# Mutating a minibinder against translation initiation factor IF-3

The target was bacterial translation initiation factor IF-3: MALAKRSYKKENKQPINKFIKADKVRLISSSGEQLGIQSLDEALSIAKKESLDLVQLNDDKQTPVCKLMNYGKHLFDKKKQKSASKKKQKKTQVKEVKFRPGTEENDYQIKLKKITKFLGEGDKAKITMRFRGREMAHQNIGFELLKRVEEDLIGVGAVEQAPLSEGRQLVMLLSPSKTK

The starting design was a 94-residue minibinder: GKRPLSEEDLRELEEIFDEVVREYENYEENFDLEDEDDNDVYDTYYSIIVVINRILFLDEIEDEAISWLLEMIEDIEWAMGERLYRRIRRFLLQ

A model of the two together, with the target as the first chain:
Amino acid sequence: MALAKRSYKKENKQPINKFIKADKVRLISSSGEQLGIQSLDEALSIAKKESLDLVQLNDDKQTPVCKLMNYGKHLFDKKKQKSASKKKQKKTQVKEVKFRPGTEENDYQIKLKKITKFLGEGDKAKITMRFRGREMAHQNIGFELLKRVEEDLIGVGAVEQAPLSEGRQLVMLLSPSKTK
Amino acid sequence: GKRPLSEEDLRELEEIFDEVVREYENYEENFDLEDEDDNDVYDTYYSIIVVINRILFLDEIEDEAISWLLEMIEDIEWAMGERLYRRIRRFLLQ
């Protein structure tokens, strides 16, 4: 199985506090001390008293290992560290934005803002739309959608490559407009 | 500093929490989370959820949490629903 690329769920999505679904937990203190097995209610009471979160560390559903910590602070610090690392990157990138033939208006607007953000940062936007099964009969809808994207981005980006069919998908490439 | 939350504030924040979770789940469903930029938005939604969950768990709001939440919603304002963004901002600045 070539599943190495399928681990898209990250460790930062761990159950916390009331989302922990277990009767008992193996509790670890904020300093790393093992406090033994406790009921979920007892562990939550300790967390509240210490103004900490109860964070599940493993996938064991019978007696998960849980740690007391300020999880919000942990995630915020991690985000700041990640942002600092990205600031060191200084090369133009090509960022892909995927559409579907039936993209709903709300999702369309979010993706349009994403494209605008990429172009504003000096990156190119590769717009792709993949057709599946019956959708192949409706490729004209895809071309119309990409034309709408081009029209909605006038002044923000310029078409570097017009929409082209590549197998079962349409591809268009946008580059930043010359702006200040 | 810290301040306790009124019953009305807690109800408002619970509604905000539900809306954030809904937008978080929509983002997961409709975007490519292996893409670095999509994942950054997704992770930020999750961080907002965690911080709000802590506030609801403790029934009080800390100045640090306000600062963190304001920074995070600004970071993803472009992707967040405008109504939800304004609702969160209004709640935090009251």

The binder's second and third helices lay across a hydrophobic stretch of the target formed by Ile16, Tyr71, Gly72, Leu75 and Phe76. Target lysines, including Lys13, Lys79, Lys80 and Lys86, surrounded it, and an adjoining patch ran from target Leu44 to Asp53. All structures and binding effects described here were computed, not measured. Each step mutated the parent sequence, meaning the best design up to that point.

## Step 1: D40E+V50T

D40E+V50T ranked worse than the starting design and was dropped. No reliable pose emerged. Binder Asp40 had paired with target Lys82 and Lys86, while Val50 had rested on target Ile16, Tyr71 and Leu75. Threonine's hydroxyl may have suited that hydrophobic surface poorly, though the longer acid could also have mattered.

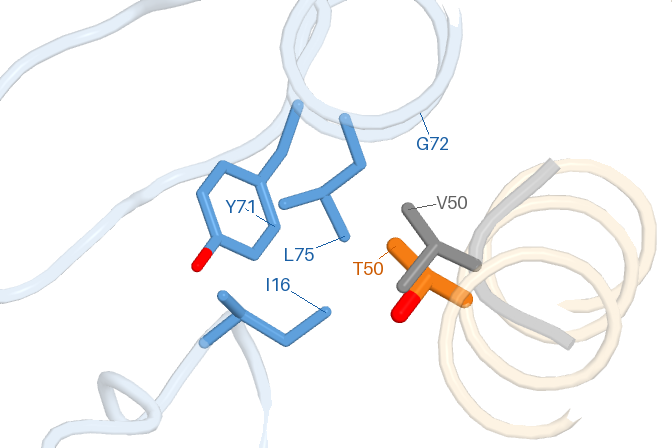
V50T beside target Ile16, Tyr71 and Leu75, with the old side chain gray, the new one orange and target residues blue. The close-ups each come from a single predicted structure, whose polar contacts are dashed; the text counts only contacts that most of the models share.

## Step 2: L33Y+E34Y+D43Y+F57E

Computed binding went down sharply with L33Y+E34Y+D43Y+F57E, and the variant could not be placed with confidence. Binder Leu33 and Glu34 had touched target Tyr8, and Asp43 had hydrogen-bonded to target Asn12. Binder Phe57 had nestled among target Asn17, Leu44, Ala47 and Lys48, where burying a charge was plausibly part of the cost.

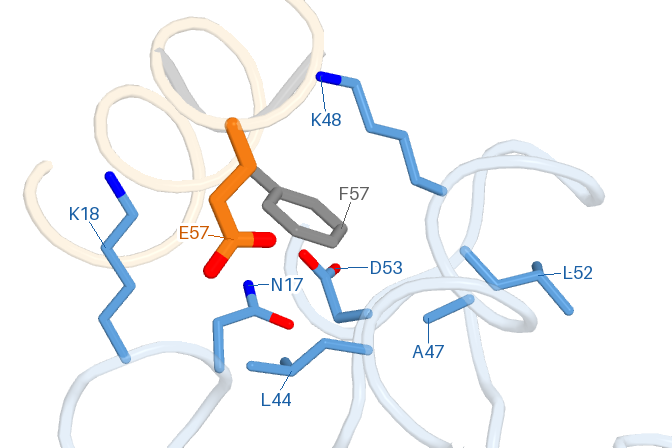
F57E, laid onto the earlier pose, near target Asn17, Leu44, Ala47 and Lys48.

## Step 3: S47I+W78D

S47I+W78D ranked better and became the parent sequence. Binder Ser47 had reached only target Leu75, whereas isoleucine also met Phe76 and Lys79, probably covering this nonpolar surface more fully. W78D gave up contacts with target Lys113, Lys114 and Lys117, and the pose shifted, so the gain cannot be assigned to isoleucine alone.

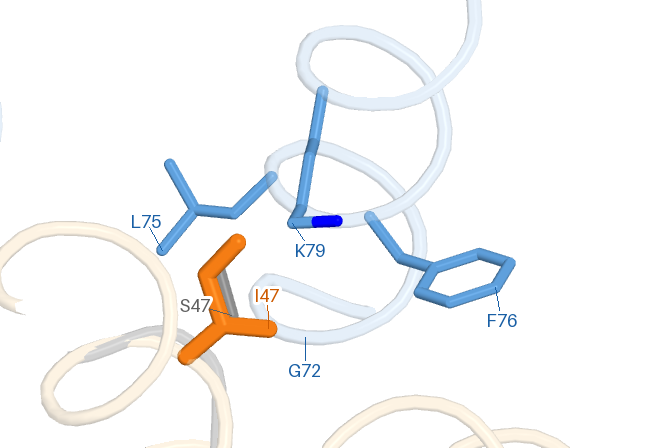
S47I with target Leu75, Phe76 and Lys79.

## Step 4: K2Y+D75E

K2Y+D75E was predicted to be neutral and was not kept. Either acid at binder position 75 formed a salt bridge with target Lys79, suggesting that length mattered little there. K2Y removed only a glancing contact with target Ser51.

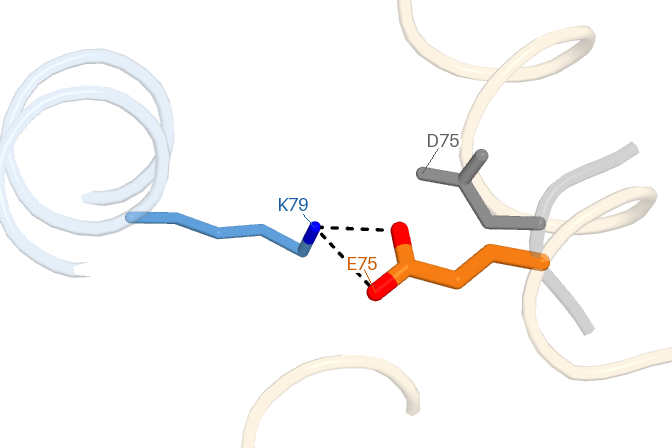
D75E beside target Lys79.

## Step 5: L33Q+W68M

L33Q+W68M gave a better predicted binder and was carried forward. Binder Met68 lay against target Lys73 and Phe76 as tryptophan had, while Gln33 lost leucine's contact with target Arg6. The pose moved, and target Lys79 exchanged its salt bridge with binder Asp75 for one with Asp40. The slimmer, flexible methionine may have allowed this resettling.

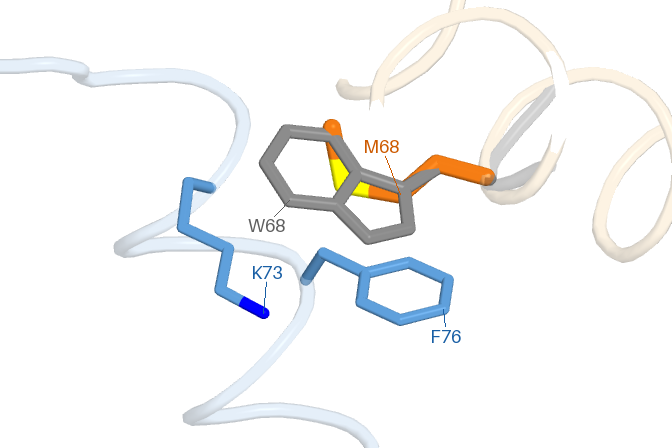
W68M at target Lys73 and Phe76, with the old binder laid onto the new pose.

## Step 6: N39L+L58I

With N39L+L58I, computed binding went up, and both mutations joined the parent sequence. Their own contacts do not explain why: binder Leu39 had no consistent partner, and Ile58 kept target Ser51 but lost Lys48. Elsewhere, binder Tyr24 gained a hydrogen bond to target Lys13, and Glu36 a salt bridge to target Lys86.

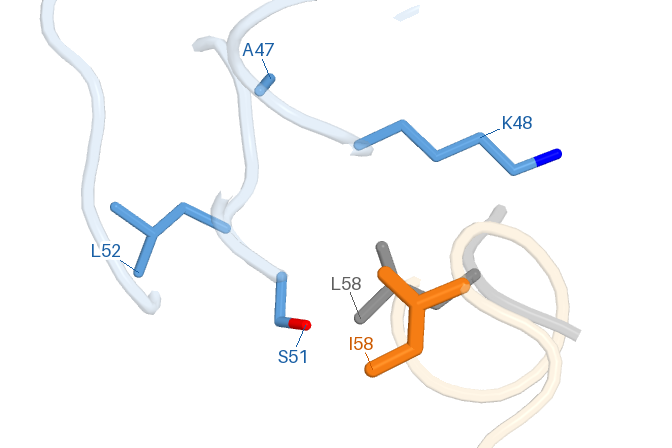
L58I near target Lys48 and Ser51.

## Step 7: E36F+D40L

E36F+D40L was inferior by the score and was discarded. Binder Glu36 and Asp40 had paired with target Lys86 and Lys79, respectively. Phenylalanine only grazed Lys86 and leucine found no lasting contact, suggesting that this lysine-rich edge favored acids.

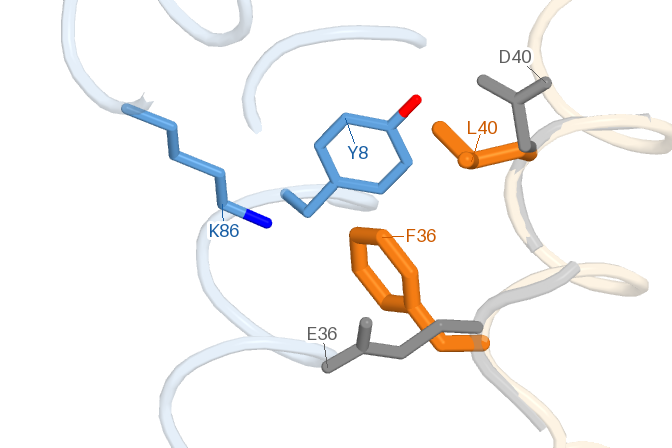
E36F+D40L near target Tyr8 and Lys86, with the old binder laid onto the new pose.

## Step 8: E23A+N26E+Q33L+E60K

E23A+N26E+Q33L+E60K was predicted to be beneficial and became the parent sequence. The restored binder Leu33 packed against target Ala4, Lys5 and Tyr8, and the backbones of binder Glu28 and Phe31 gained hydrogen bonds to that lysine. The other new side chains made no stable contact. Leucine may have helped seat the target's N-terminal helix, but it was not tested alone, and its removal had accompanied a gain in step 5.

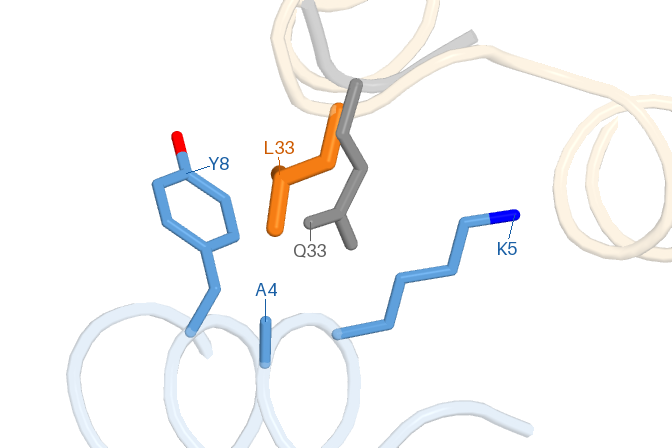
Q33L with target Ala4, Lys5 and Tyr8.

## Step 9: E29N+R54E

E29N+R54E ranked far worse, leaving the parent sequence unchanged. Binder Arg54 had hydrogen-bonded to the backbone of target Ser51 and lain against Asp53 and Asn70. Glutamate lost that bond and put a negative charge beside target Asp53, a likely source of repulsion. Binder position 29 only brushed target Lys5 in either form.

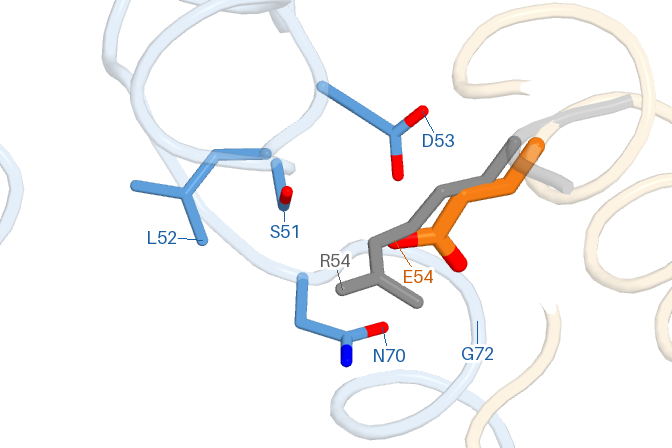
R54E among target Ser51, Asp53 and Asn70.

## Step 10: L39W+F57I

L39W+F57I made a poorer predicted binder and was set aside. Binder Ile57 retained target Asn17 but lost Leu44, Ala47 and Lys48, apparently lacking the ring's reach. Binder Leu39 had by now settled on target Tyr8, whereas tryptophan met Lys9. The pose shifted, and the backbone hydrogen bonds to target Lys5 disappeared.

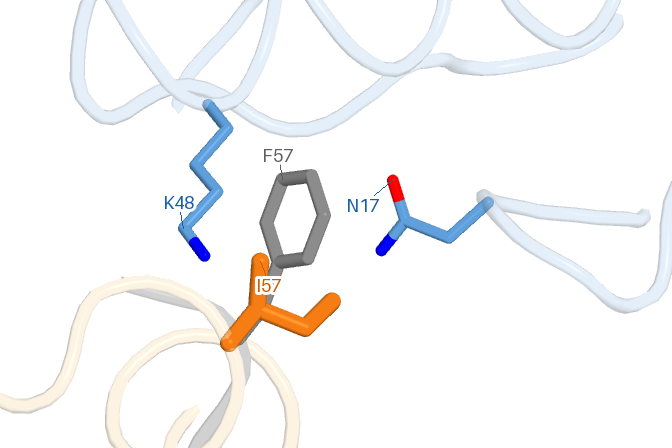
F57I near target Asn17 and Lys48, with the old binder laid onto the new pose.

## Step 11: E36T+D43R

Computed binding fell with E36T+D43R, so neither was kept. Binder Arg43 preserved aspartate's contacts with target Tyr8, but lost the salt bridge to Lys13 and brought positive charge near Lys82. E36T removed the bridge to target Lys86. Both mutations probably worsened the charge match.

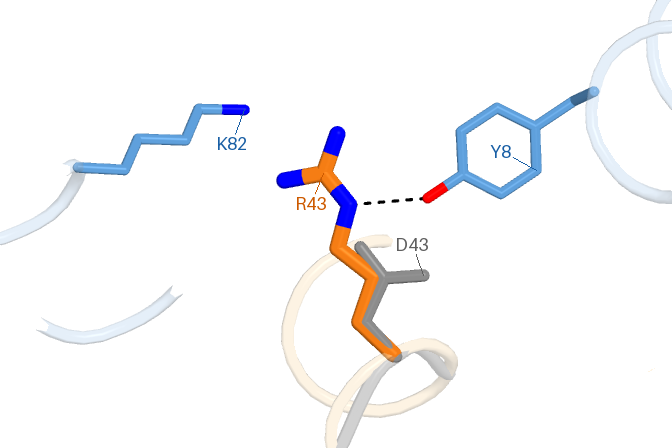
D43R near target Tyr8 and Lys82, with the old binder laid onto the new pose.

## Step 12: D43Q+M68F

D43Q+M68F was predicted to be deleterious and was dropped. Binder Gln43 still hydrogen-bonded to target Tyr8 and now touched Lys79, but a neutral amide could not keep the salt bridge with Lys13. Binder Phe68 retained methionine's partners, target Lys73 and Phe76. The lost charge, the stiffer ring or both may have been responsible.

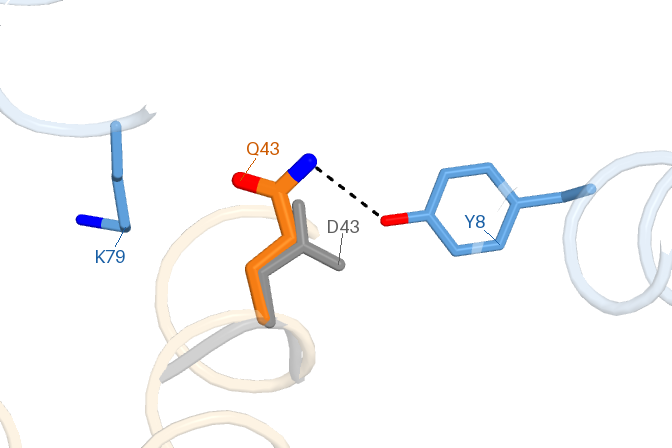
D43Q near target Tyr8 and Lys79, with the old binder laid onto the new pose.

## Step 13: L39Q+D40S+I47H+M72F

L39Q+D40S+I47H+M72F was far inferior by the score and went no further. In a shifted pose, binder Ser40 lacked the salt bridge to target Lys79, and the more polar His47 missed target Phe76. Either loss could have contributed. Binder Gln39 and Phe72 stayed in contact with target Tyr8 and Phe76, respectively.

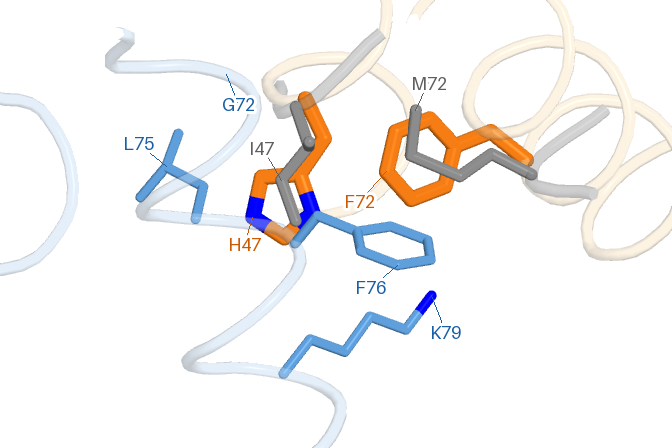
I47H+M72F with target Leu75, Phe76 and Lys79.

## Step 14: L39E+I47F

A much poorer predicted binder resulted from L39E+I47F, and the parent sequence stood. Binder Glu39 lost target Tyr8, while Phe47 kept target Leu75 and Lys79 but not Phe76. The pose changed, breaking bonds to target Lys5 and Lys9. Shape may have mattered at position 47 as well as hydrophobicity.

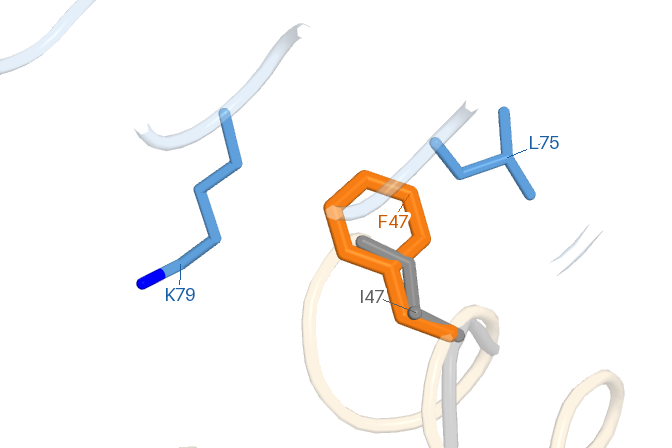
I47F near target Leu75 and Lys79, with the old binder laid onto the new pose.

## Step 15: Y46H+I47F

Y46H+I47F ranked worse and was not adopted. The shorter binder His46 kept target Lys13, but lost tyrosine's contact with Leu75 and its hydrogen bond to the Gln14 backbone. Binder Phe47 now met target Gly72 and Phe76 while missing Leu75 and Lys79. In neither variant did this ring reproduce isoleucine's fit.

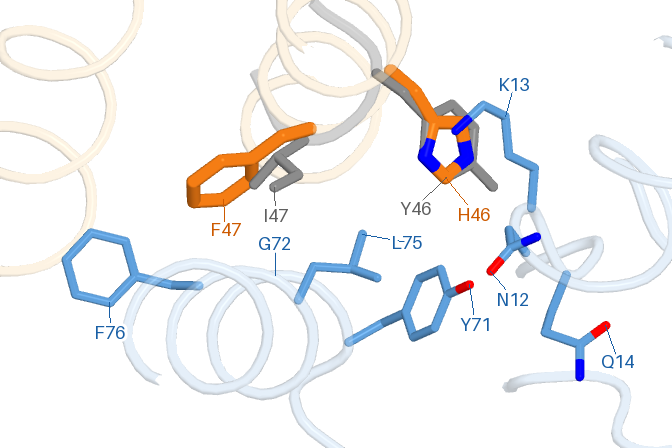
Y46H+I47F with target Lys13, Gln14, Gly72, Leu75 and Phe76.

## Step 16: R54Y+I58Y

R54Y+I58Y sent computed binding far down and was discarded. Binder Tyr54 kept the hydrogen bond to the target's Ser51 backbone but left Asp53 and Asn70. Binder Tyr58 added contact with target Lys48 and a hydrogen bond to the Leu52 backbone. Together with step 9, this suggested that arginine's charge and reach near target Asp53 were hard to replace.

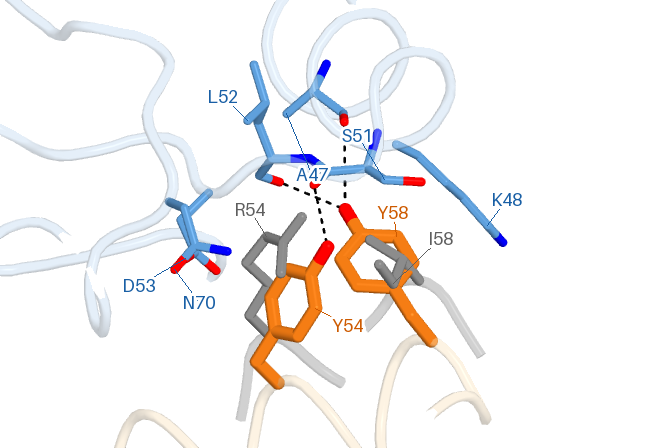
R54Y+I58Y among target Lys48, Ser51, Leu52, Asp53 and Asn70.

## Step 17: E29R+L39V+Y42Q+E71Q

The prediction for E29R+L39V+Y42Q+E71Q was deleterious, and none was retained. Binder Val39 and Gln42 no longer reached target Tyr8, Gln42 also lost target Lys13, and Arg29 had no regular partner. Binder Gln71 stayed on target Phe76 without the salt bridge to Lys80. The pose shifted, perhaps because smaller side chains supported the target's N-terminal helix less well.

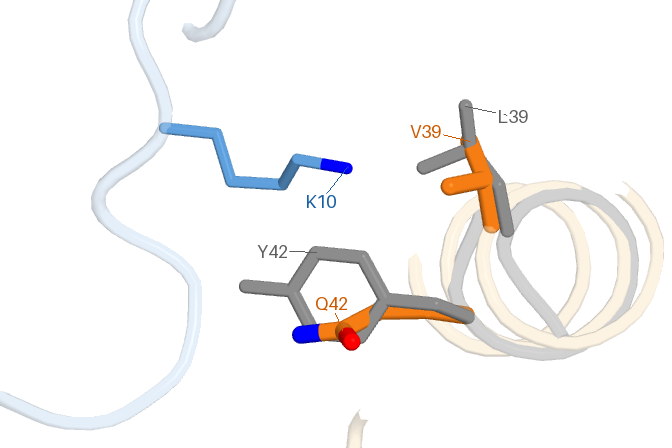
Y42Q+L39V near target Lys10, with the old binder laid onto the new pose.

## Step 18: F31Y+L39F+Y42F+I47A

F31Y+L39F+Y42F+I47A ranked worse and was dropped. Binder Ala47 reached only target Leu75, much as serine had. As the pose moved, binder Tyr31 lost target Lys5 and Phe42 merely skimmed target Tyr8, although Phe39 stayed against it. Thinner packing in both regions was a plausible cause.

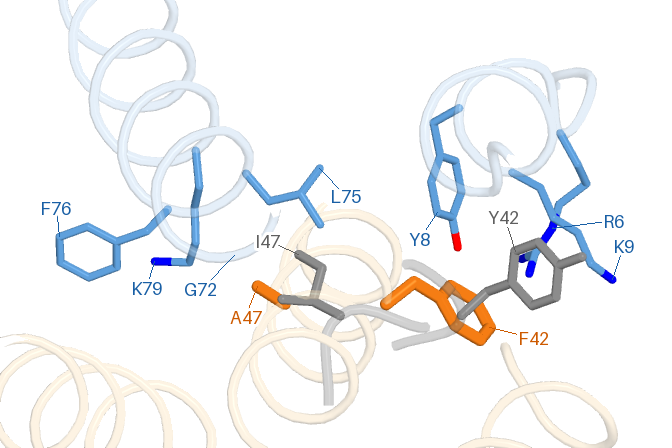
I47A+Y42F with target Tyr8, Leu75, Phe76 and Lys79.

## The resulting design

The best design overall came from step 8: GKRPLSEEDLRELEEIFDEVVRAYEEYEENFDLEDEDDLDVYDTYYIIIVVINRILFIDKIEDEAISMLLEMIEDIEDAMGERLYRRIRRFLLQ

It carried E23A+N26E+N39L+S47I+L58I+E60K+W68M+W78D, ranked far better than the start and had a confidently predicted interface.

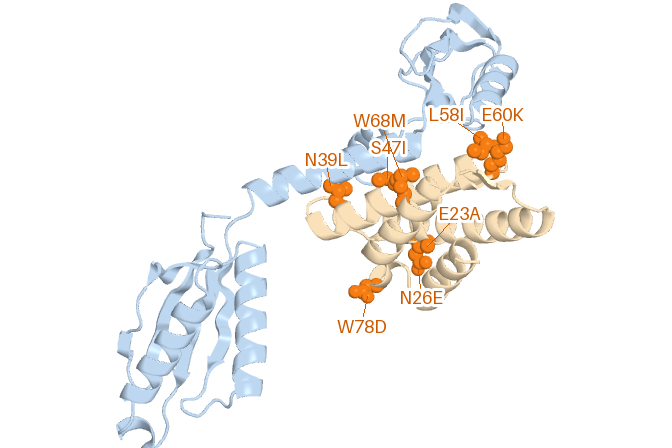
The final complex, with the target pale blue, the binder pale orange and side chains that differ from the start as orange spheres.

## What this target wants from a binder

Every step combined mutations, so preferences at single positions are inferences. The predictions favored a compact hydrophobic center on the binder's second helix, with Ile47 across target Leu75, Phe76 and Lys79, and Val50 against target Ile16 and Tyr71. Around it, they favored aromatic binder residues at Tyr42, Tyr46 and Phe57, a flexible Met68 on target Phe76, and leucines at 33 and 39 beside target Tyr8.

They also favored matched charges: binder Glu36, Asp40, Asp43 and Glu71 facing target lysines, and binder Arg54 beside target Asp53. The changes to avoid, by these predictions, were removing those acids, replacing Arg54 or Phe57, putting polar groups into the hydrophobic center, and giving position 47 either a ring or a very small side chain.